Designing a minibinder for a bacterial DUF1330 protein

The target is a bacterial DUF1330 domain-containing protein.

Target sequence: MSKKGYWMAMIDVRDPEVYKQYIEANAKAFVKYGAKFPVRAGRYVSPEGPTGNRHVLVEFDSYEAAIACYESPEYKEASKYRLAASTGHFVIVEGA

Starting binder sequence: SEEEIARIVERLERLNPEVAELFELEIEGEEQQAGSPSGERNRRIVAGMVADAAAASDEDLERVVREYVYEFFSA

A model of the two together, with the target as the first chain:
């Protein structure tokens, strides 16, 4: 099995309406780069302190694809809405 | 079905081409994820979208499609 690439985020959405604009704008990037969503703002508990109100795991076919999606013109345009609507932690990491 | 999807796309193109694009992106996204662990959930979302869109009035169609798009691409 080839190693996947992942976006992992703990996000605190402050403006849900603007965040919906991010979701719409980002659809192109996700489809272009083959994103899958093992975790898509699911039920959660934060036993060791605050982690925001939205938790996501996005899976790509490779670390390089995950990086390419993040750096793409499509994502850069969409990310303006995410940054306007939320704060949090975002990491791109290679899986096993 | 492909025929049902085509009819929905035609309606959306007349009403709001931006939403037509979102509808088509969700269909393409589901096909790309076929066979993955989340594939069953994705198929359910798309099947619901197509069924509800086919039944929706033109006045409701954009809202119906957007709600499913938010569920599918909720990252």
């Amino acid at each position: 099995m080839s190693k996947k690439g992942y976006w992992m985020a703990m996000i605190d959405v402050r403006d849900p309406e603007v965040y919906k604009q991010y979701i719409e704008a980002n659809a192109k990037a996700f489809v272009k780069y083959g994103a899958k969503f093992p975790v898509r703002a699911g039920r959660y508990v934060s036993p060791e302190g605050p982690t925001g109100n939205r938790h996501v795991l996005v899976e790509f076919d490779s670390y390089e694809a995950a990086i390419a999606c993040y750096e793409s013109p499509e994502y850069k345009e969409a990310s303006k809405y995410r940054l306007a609507a939320s704060t949090g932690h975002f990491v791109i990491v290679e899986g096993a | 079905s492909e025929e049902e999807i085509a009819r929905i796309v035609e309606r959306l193109e007349r009403l709001n081409p931006e939403v037509a694009e979102l509808f088509e992106l969700e269909i393409e996204g589901e096909e790309q994820q076929a066979g993955s662990p989340s594939g069953e959930r994705n198929r359910r979302i798309v099947a619901g979208m197509v069924a509800d869109a086919a039944a929706a009035s033109d006045e409701d169609l954009e809202r119906v499609v957007r709600e499913y798009v938010y569920e599918f691409f909720s990252a």

All structures and binding outcomes here are computed predictions, not measurements.

1. The binder mutations Leu25Asp, Gln33Ser, Arg41Glu and Ala75Val make predicted binding far weaker than in the starting design. Originally, binder Leu25 rests against target Ala27, Lys28 and Val31, and binder Ala75 against target Phe30 and Phe37. The mutant cannot be placed reliably. Aspartate probably suits the first, largely nonpolar patch poorly, and valine may crowd the second.

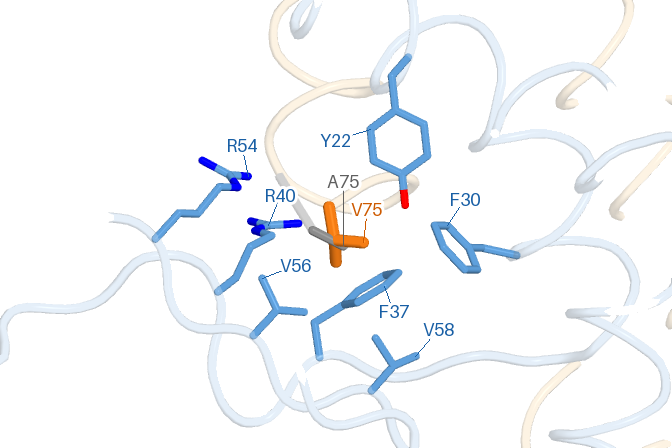
Ala75Val near target Phe30, Phe37 and Val56, with the old side chain gray, the new one orange and target residues blue. Only one of the repeated predictions is pictured each time, with dashes for its possible hydrogen bonds; the discussion ignores those that don't recur across predictions.

2. With Leu22Lys, Ser36Trp, Ser38Met and Phe73Gln, the modelled interface deteriorates sharply. Binder Phe73, in helix 4, normally occupies a hydrophobic patch of target Ala27, Phe30, Val31 and Phe37. Polar glutamine would cover it poorly, although the other mutations may share the blame.

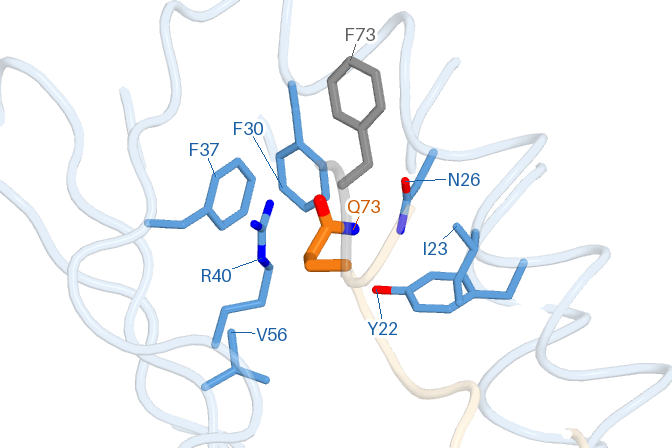
Phe73Gln near target Ile23, Phe30 and Phe37.

3. Together, Leu25Thr, Gly29Ala and Ser38Gly are predicted to be strongly deleterious. No dependable complex emerges, but threonine is shorter and more polar than leucine and may leave target Ala27 and Val31 exposed. Binder Gly29 grazes that same valine, so an added methyl group could also interfere.

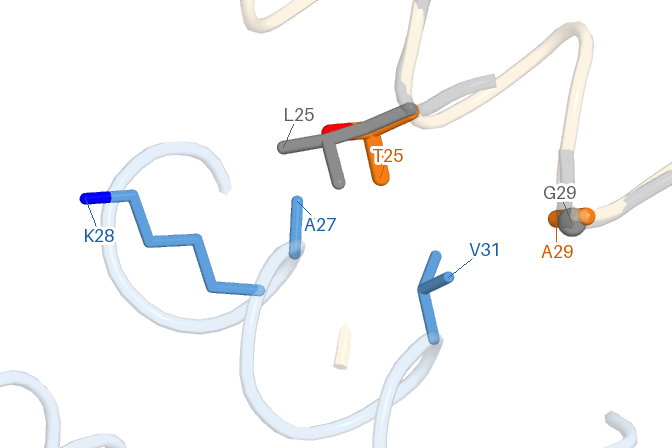
Leu25Thr and Gly29Ala, overlaid on the earlier pose, near target Ala27, Lys28 and Val31.

4. A mutant carrying Glu21Leu, Gln32Ser and Phe73Tyr is much less likely to bind, by the model. Leucine cannot reproduce the salt bridge from binder Glu21 to target Lys28, and serine may be too short for the hydrogen bond from binder Gln32 to the backbone of target Val31. Tyrosine would also bring a hydroxyl to the hydrophobic patch.

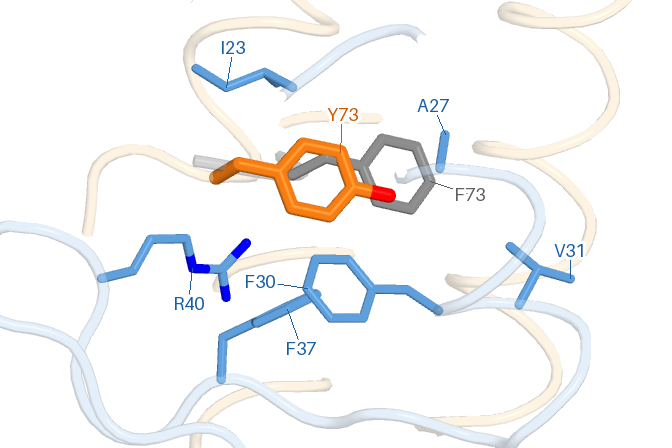
Phe73Tyr, overlaid on the earlier pose, near target Phe30, Val31 and Phe37.

5. Leu22Asn, Gln33Val, Phe72Met and Phe73Val greatly weaken predicted binding, so the starting design remains the best design so far. There, binder Leu22 leans on target Glu24. Asparagine makes that position polar, while valine at binder position 73, though hydrophobic, probably cannot span the surface the ring covers.

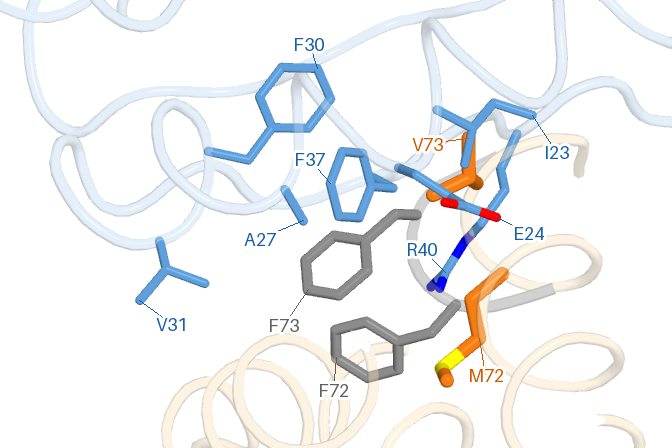
Phe73Val and Phe72Met, overlaid on the earlier pose, near target Phe30, Phe37 and Arg40.

6. With Ile5Val, Ser38Asn and Tyr70His, the modelled interface improves, and all three are carried forward. Binder Ser38 only brushes target Phe37 and Arg40, whereas asparagine hydrogen-bonds to the backbone of target Phe37. Histidine preserves tyrosine's packing against target Lys20 and Glu24 and its hydrogen bond to the latter. Binder position 5 has no lasting target contact either way. The new hydrogen bond plausibly helps, but its effect is not isolated.

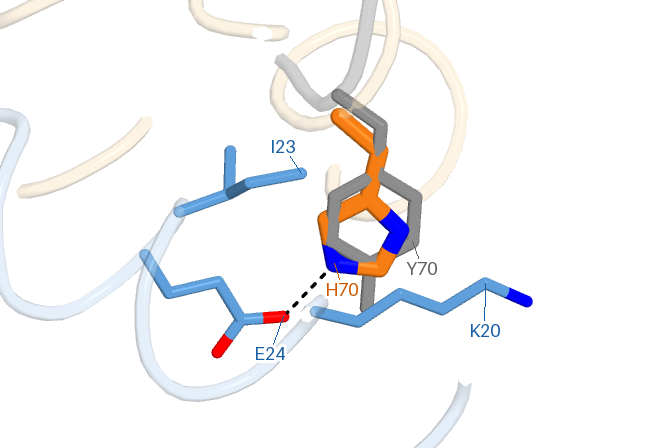
Tyr70His near target Lys20, Ile23 and Glu24.

7. Arg41Glu, Ala47Arg, His70Tyr and Ser74Gly leave predicted binding far weaker than in mutant 6. Glycine removes a serine that touches target Arg40 and hydrogen-bonds to target Arg54, while glutamate should relieve repulsion from target Arg40. These contacts do not explain the loss. Binder Ala47 has no steady target partner, so arginine there might disturb the binder's own fold.

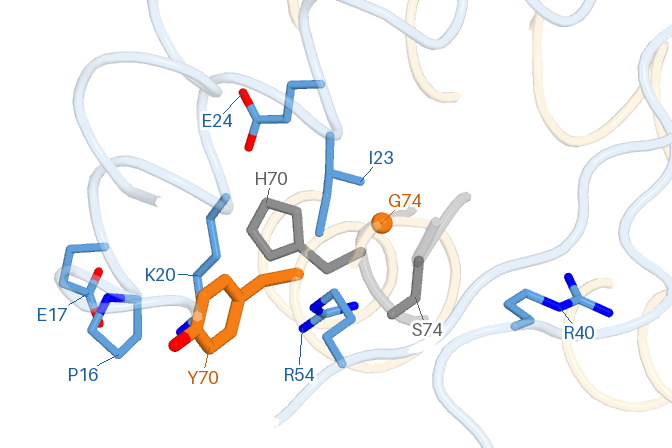
Ser74Gly and His70Tyr, overlaid on the earlier pose, near target Glu24, Arg40 and Arg54.

8. The combination of Glu21Gln, Glu28Val and Gln33Leu is predicted to be highly deleterious. These positions in binder helix 2 normally meet target Lys28, Val31 and Lys36, respectively. Glutamine lacks the charge for the salt bridge, and beta-branched valine may destabilize the helix.

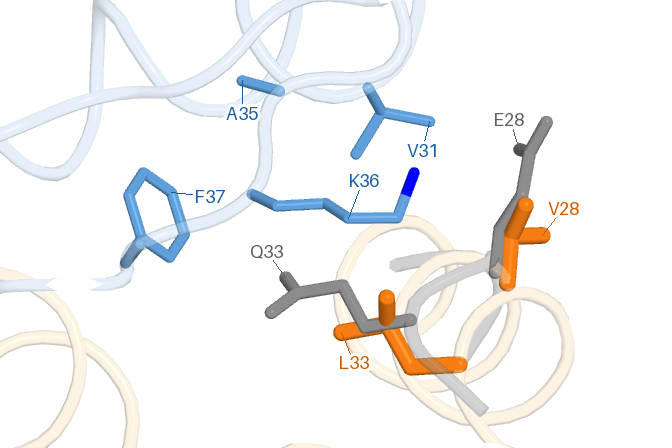
Gln33Leu and Glu28Val, overlaid on the earlier pose, near target Val31 and Lys36.

9. After Glu21Ile, Ser36Pro, Glu71Leu and Ser74Thr, the binder is far less likely to bind, by the model. Its placement becomes uncertain, and it again lacks the acidic partner for target Lys28. Proline may also reshape the loop where binder Ser36 lies against target Lys36.

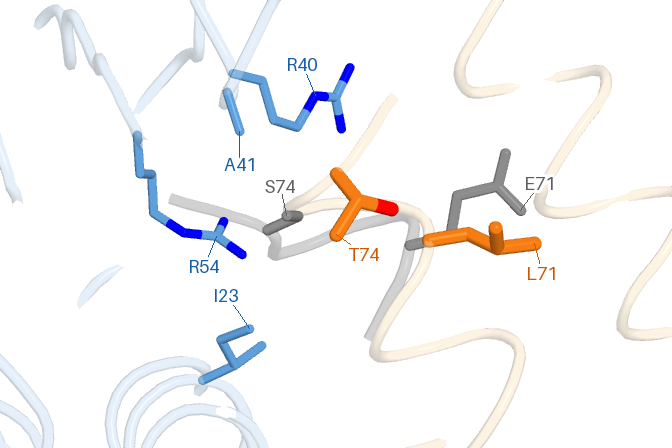
Ser74Thr and Glu71Leu, overlaid on the earlier pose, near target Arg40 and Arg54.

10. Gln32Met, Arg66Lys, His70Lys and Phe73Leu cause the modelled interface to deteriorate severely. Binder Arg66 and His70 hold target Glu24 through a salt bridge and a hydrogen bond, a geometry that flexible lysines may not reproduce. Methionine cannot donate glutamine's hydrogen bond to target Val31, and leucine offers the hydrophobic patch less surface than phenylalanine.

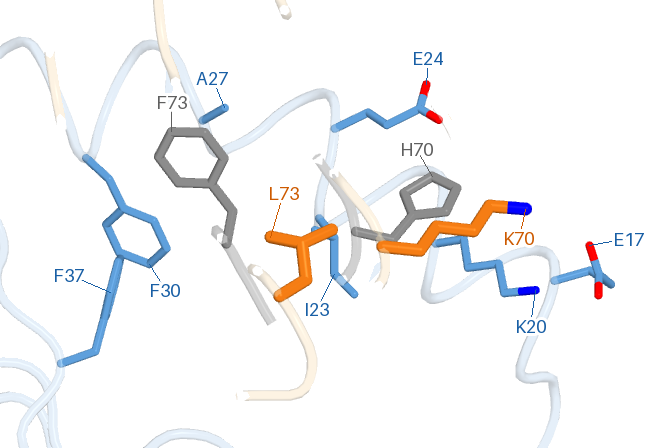
Phe73Leu and His70Lys, overlaid on the earlier pose, near target Glu24, Phe30 and Phe37.

11. With Glu28Asp, Arg66Tyr and Phe73Leu, predicted binding is much weaker. Aspartate shortens the side chain resting on target Val31, tyrosine gives up the salt bridge to target Glu24, and binder position 73 again loses its ring. Any of these could contribute.

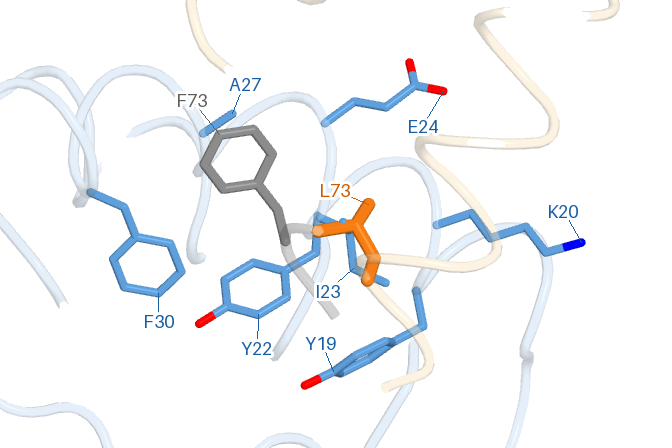
Phe73Leu, overlaid on the earlier pose, near target Ile23, Ala27 and Phe30.

12. Asn38Ser, Arg41Glu, Asn42Asp and Ser74Gly are predicted to be beneficial, and this mutant replaces mutant 6 as the best design so far. In binder helix 3, Asp42 turns a hydrogen bond with target Arg40 into a salt bridge, while Glu41 only skims that arginine but removes a nearby positive charge. Binder Gly74 hydrogen-bonds to target Arg54 through its backbone, and binder His70 gains contact with target Ile23. Better charge matching may outweigh the hydrogen bond lost at binder position 38. Arg41Glu and Ser74Gly also occur in mutant 7, so a poor combination does not condemn each of its members.

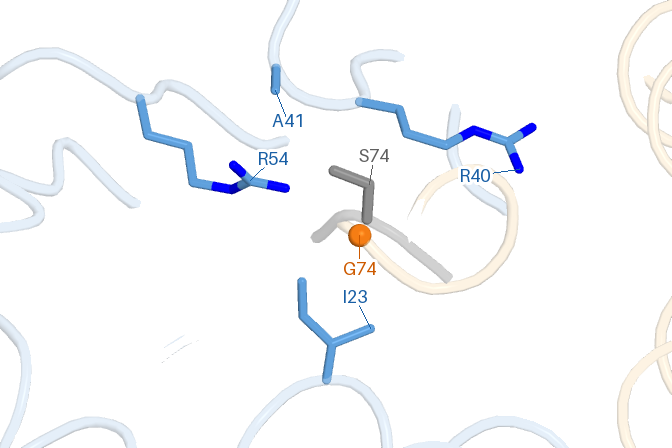
Ser74Gly near target Arg40 and Arg54.

13. Leu22Lys, Arg66His and Phe72Tyr make the design much less likely to bind than mutant 12, by the model. Binder Leu22 and Arg66 both lie against target Glu24, and histidine, shorter and mostly neutral, probably cannot maintain the salt bridge. Binder Phe72 hydrogen-bonds to target Arg40 through its backbone, so the effect of tyrosine is unclear.

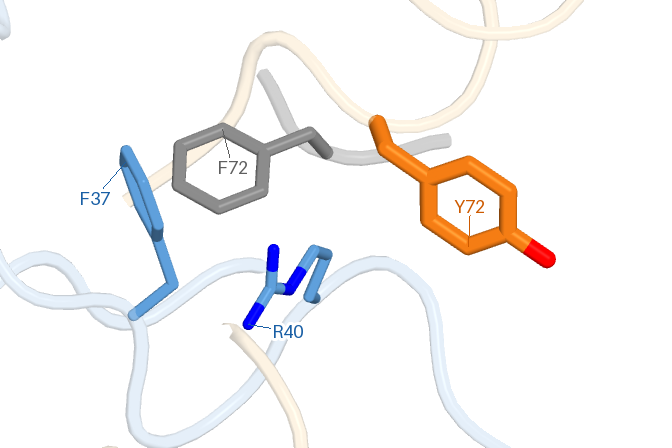
Phe72Tyr, overlaid on the earlier pose, near target Phe37 and Arg40.

14. On introducing Glu18Asp, Leu22Val, Ile45Val and Glu71Tyr, the modelled interface deteriorates greatly. Binder position 18 stays negative near target Glu24, and valine may not reach that residue as binder Leu22 does. Binder Ile45 and Glu71 have only marginal contact with target Arg40, though losing an acid there may reduce attraction.

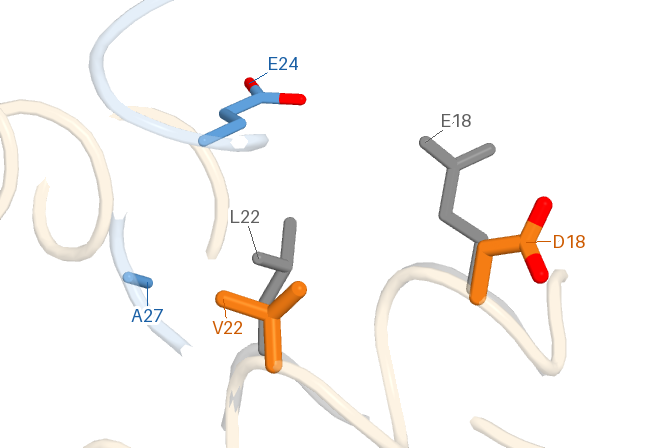
Leu22Val and Glu18Asp, overlaid on the earlier pose, near target Glu24 and Ala27.

15. Gln33Ser, Arg43Glu, Val46Ala and Ala75Val are predicted to be strongly deleterious. Binder Ala75 sits against target Phe37, where valine may be too bulky, as suspected in mutant 1. Binder Arg43 and Val46 make no persistent target contact, so replacing them could act indirectly through helix 3.

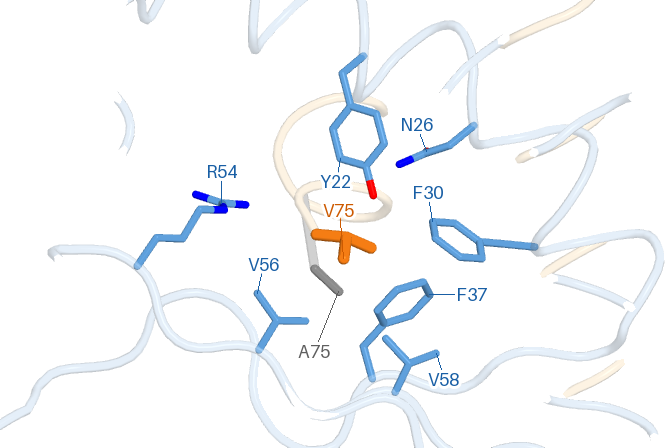
Ala75Val near target Phe30, Phe37 and Val56.

16. The pair Leu22Ile and Val69Lys gives far weaker predicted binding. Isoleucine keeps leucine's hydrophobicity but presents a different shape to target Glu24. Binder Val69 lies at the fringe of target Ile23 and Glu24, where a long, charged lysine may not fit. Without a trustworthy complex, both explanations remain tentative.

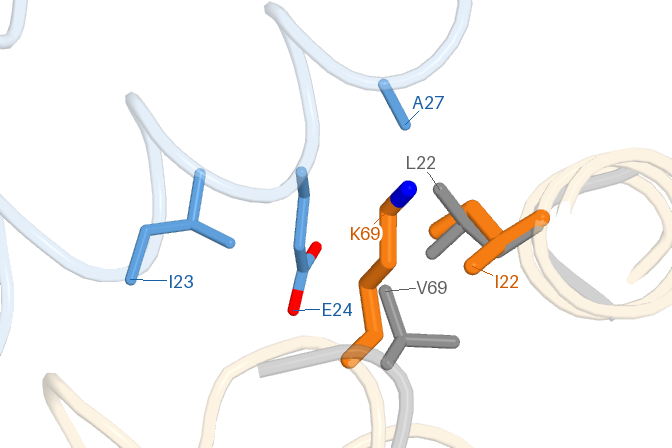
Leu22Ile and Val69Lys, overlaid on the earlier pose, near target Ile23, Glu24 and Ala27.

17. With Gln32Asn, Glu41Gln and Phe72Tyr, the modelled interface deteriorates sharply. Binder Asn32 still hydrogen-bonds to the backbone of target Val31 but no longer packs against that residue. Binder Gln41 loses touch with target Arg40, and binder Tyr72 lacks the backbone hydrogen bond to it. Elsewhere, binder Phe73 loses target Ala27 and Phe30, and binder His70 loses target Ile23, suggesting that conservative mutations can unseat helix 4.

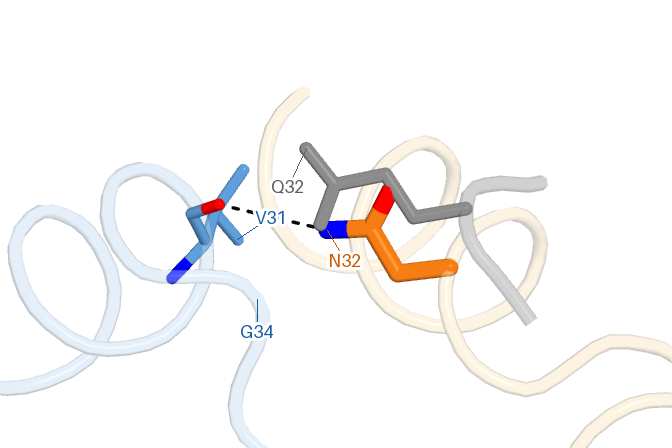
Gln32Asn near target Val31 and Gly34.

18. Gln33Ser and Ser38Asn make predicted binding stronger than in mutant 12, and both are kept. Serine retains only a glancing contact with target Lys36, while binder position 38 goes from no steady contact to resting on target Pro38. Ser38Asn also accompanies the gain in mutant 6, which suggests that asparagine suits this target loop, although it is never tested alone.

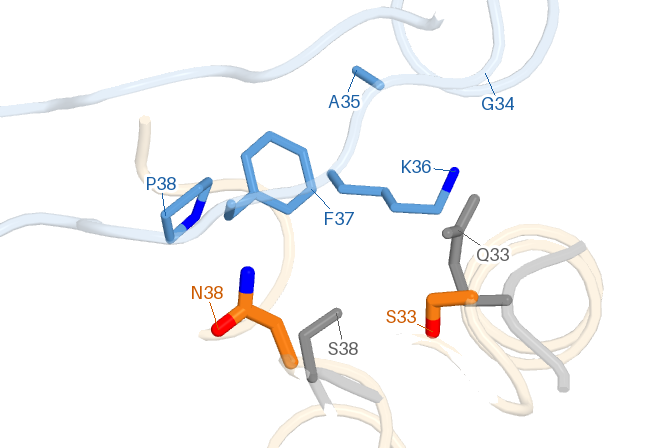
Gln33Ser and Ser38Asn near target Lys36, Phe37 and Pro38.

Mutant 18 is the best design overall, with a confidently modelled interface and far stronger predicted binding than the starting design. It carries Ile5Val, Gln33Ser, Ser38Asn, Arg41Glu, Asn42Asp, Tyr70His and Ser74Gly.

Final binder sequence: SEEEVARIVERLERLNPEVAELFELEIEGEEQSAGSPNGEEDRRIVAGMVADAAAASDEDLERVVREYVHEFFGA

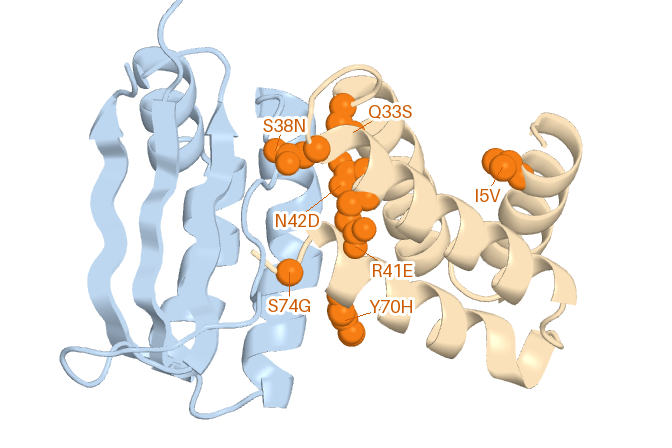
The final complex, with the target pale blue, the binder pale orange and side chains that differ from the start as orange spheres.

For this target, the predictions favor a closely fitted hydrophobic center. Binder Leu25 and Phe73 together cover target Ala27, Phe30, Val31 and Phe37. The small binder Ala75 tucks against target Phe30, Phe37 and Val56 and makes a backbone hydrogen bond to target Tyr19. Binder Leu22 adds packing against target Glu24, while binder Glu28 and Gln32 meet target Val31, the glutamine also donating a hydrogen bond.

Around this center, the predictions favor complementary charges: binder Glu21 for target Lys28, binder Arg66 supported by His70 for target Glu24, and binder Asp42 with nearby Glu41 for target Arg40. Binder Asn38 reaches the target loop at Pro38, and the backbones of binder Phe72 and Gly74 hydrogen-bond to target Arg40 and Arg54, respectively.

The predictions disfavor replacing binder Phe73 or Leu22, making position 25 polar, enlarging Ala75 or removing the salt bridges, and they suggest caution even with similar residues at binder Gln32 and Phe72. Because every mutant combines several mutations, each of these preferences is inferred from combinations.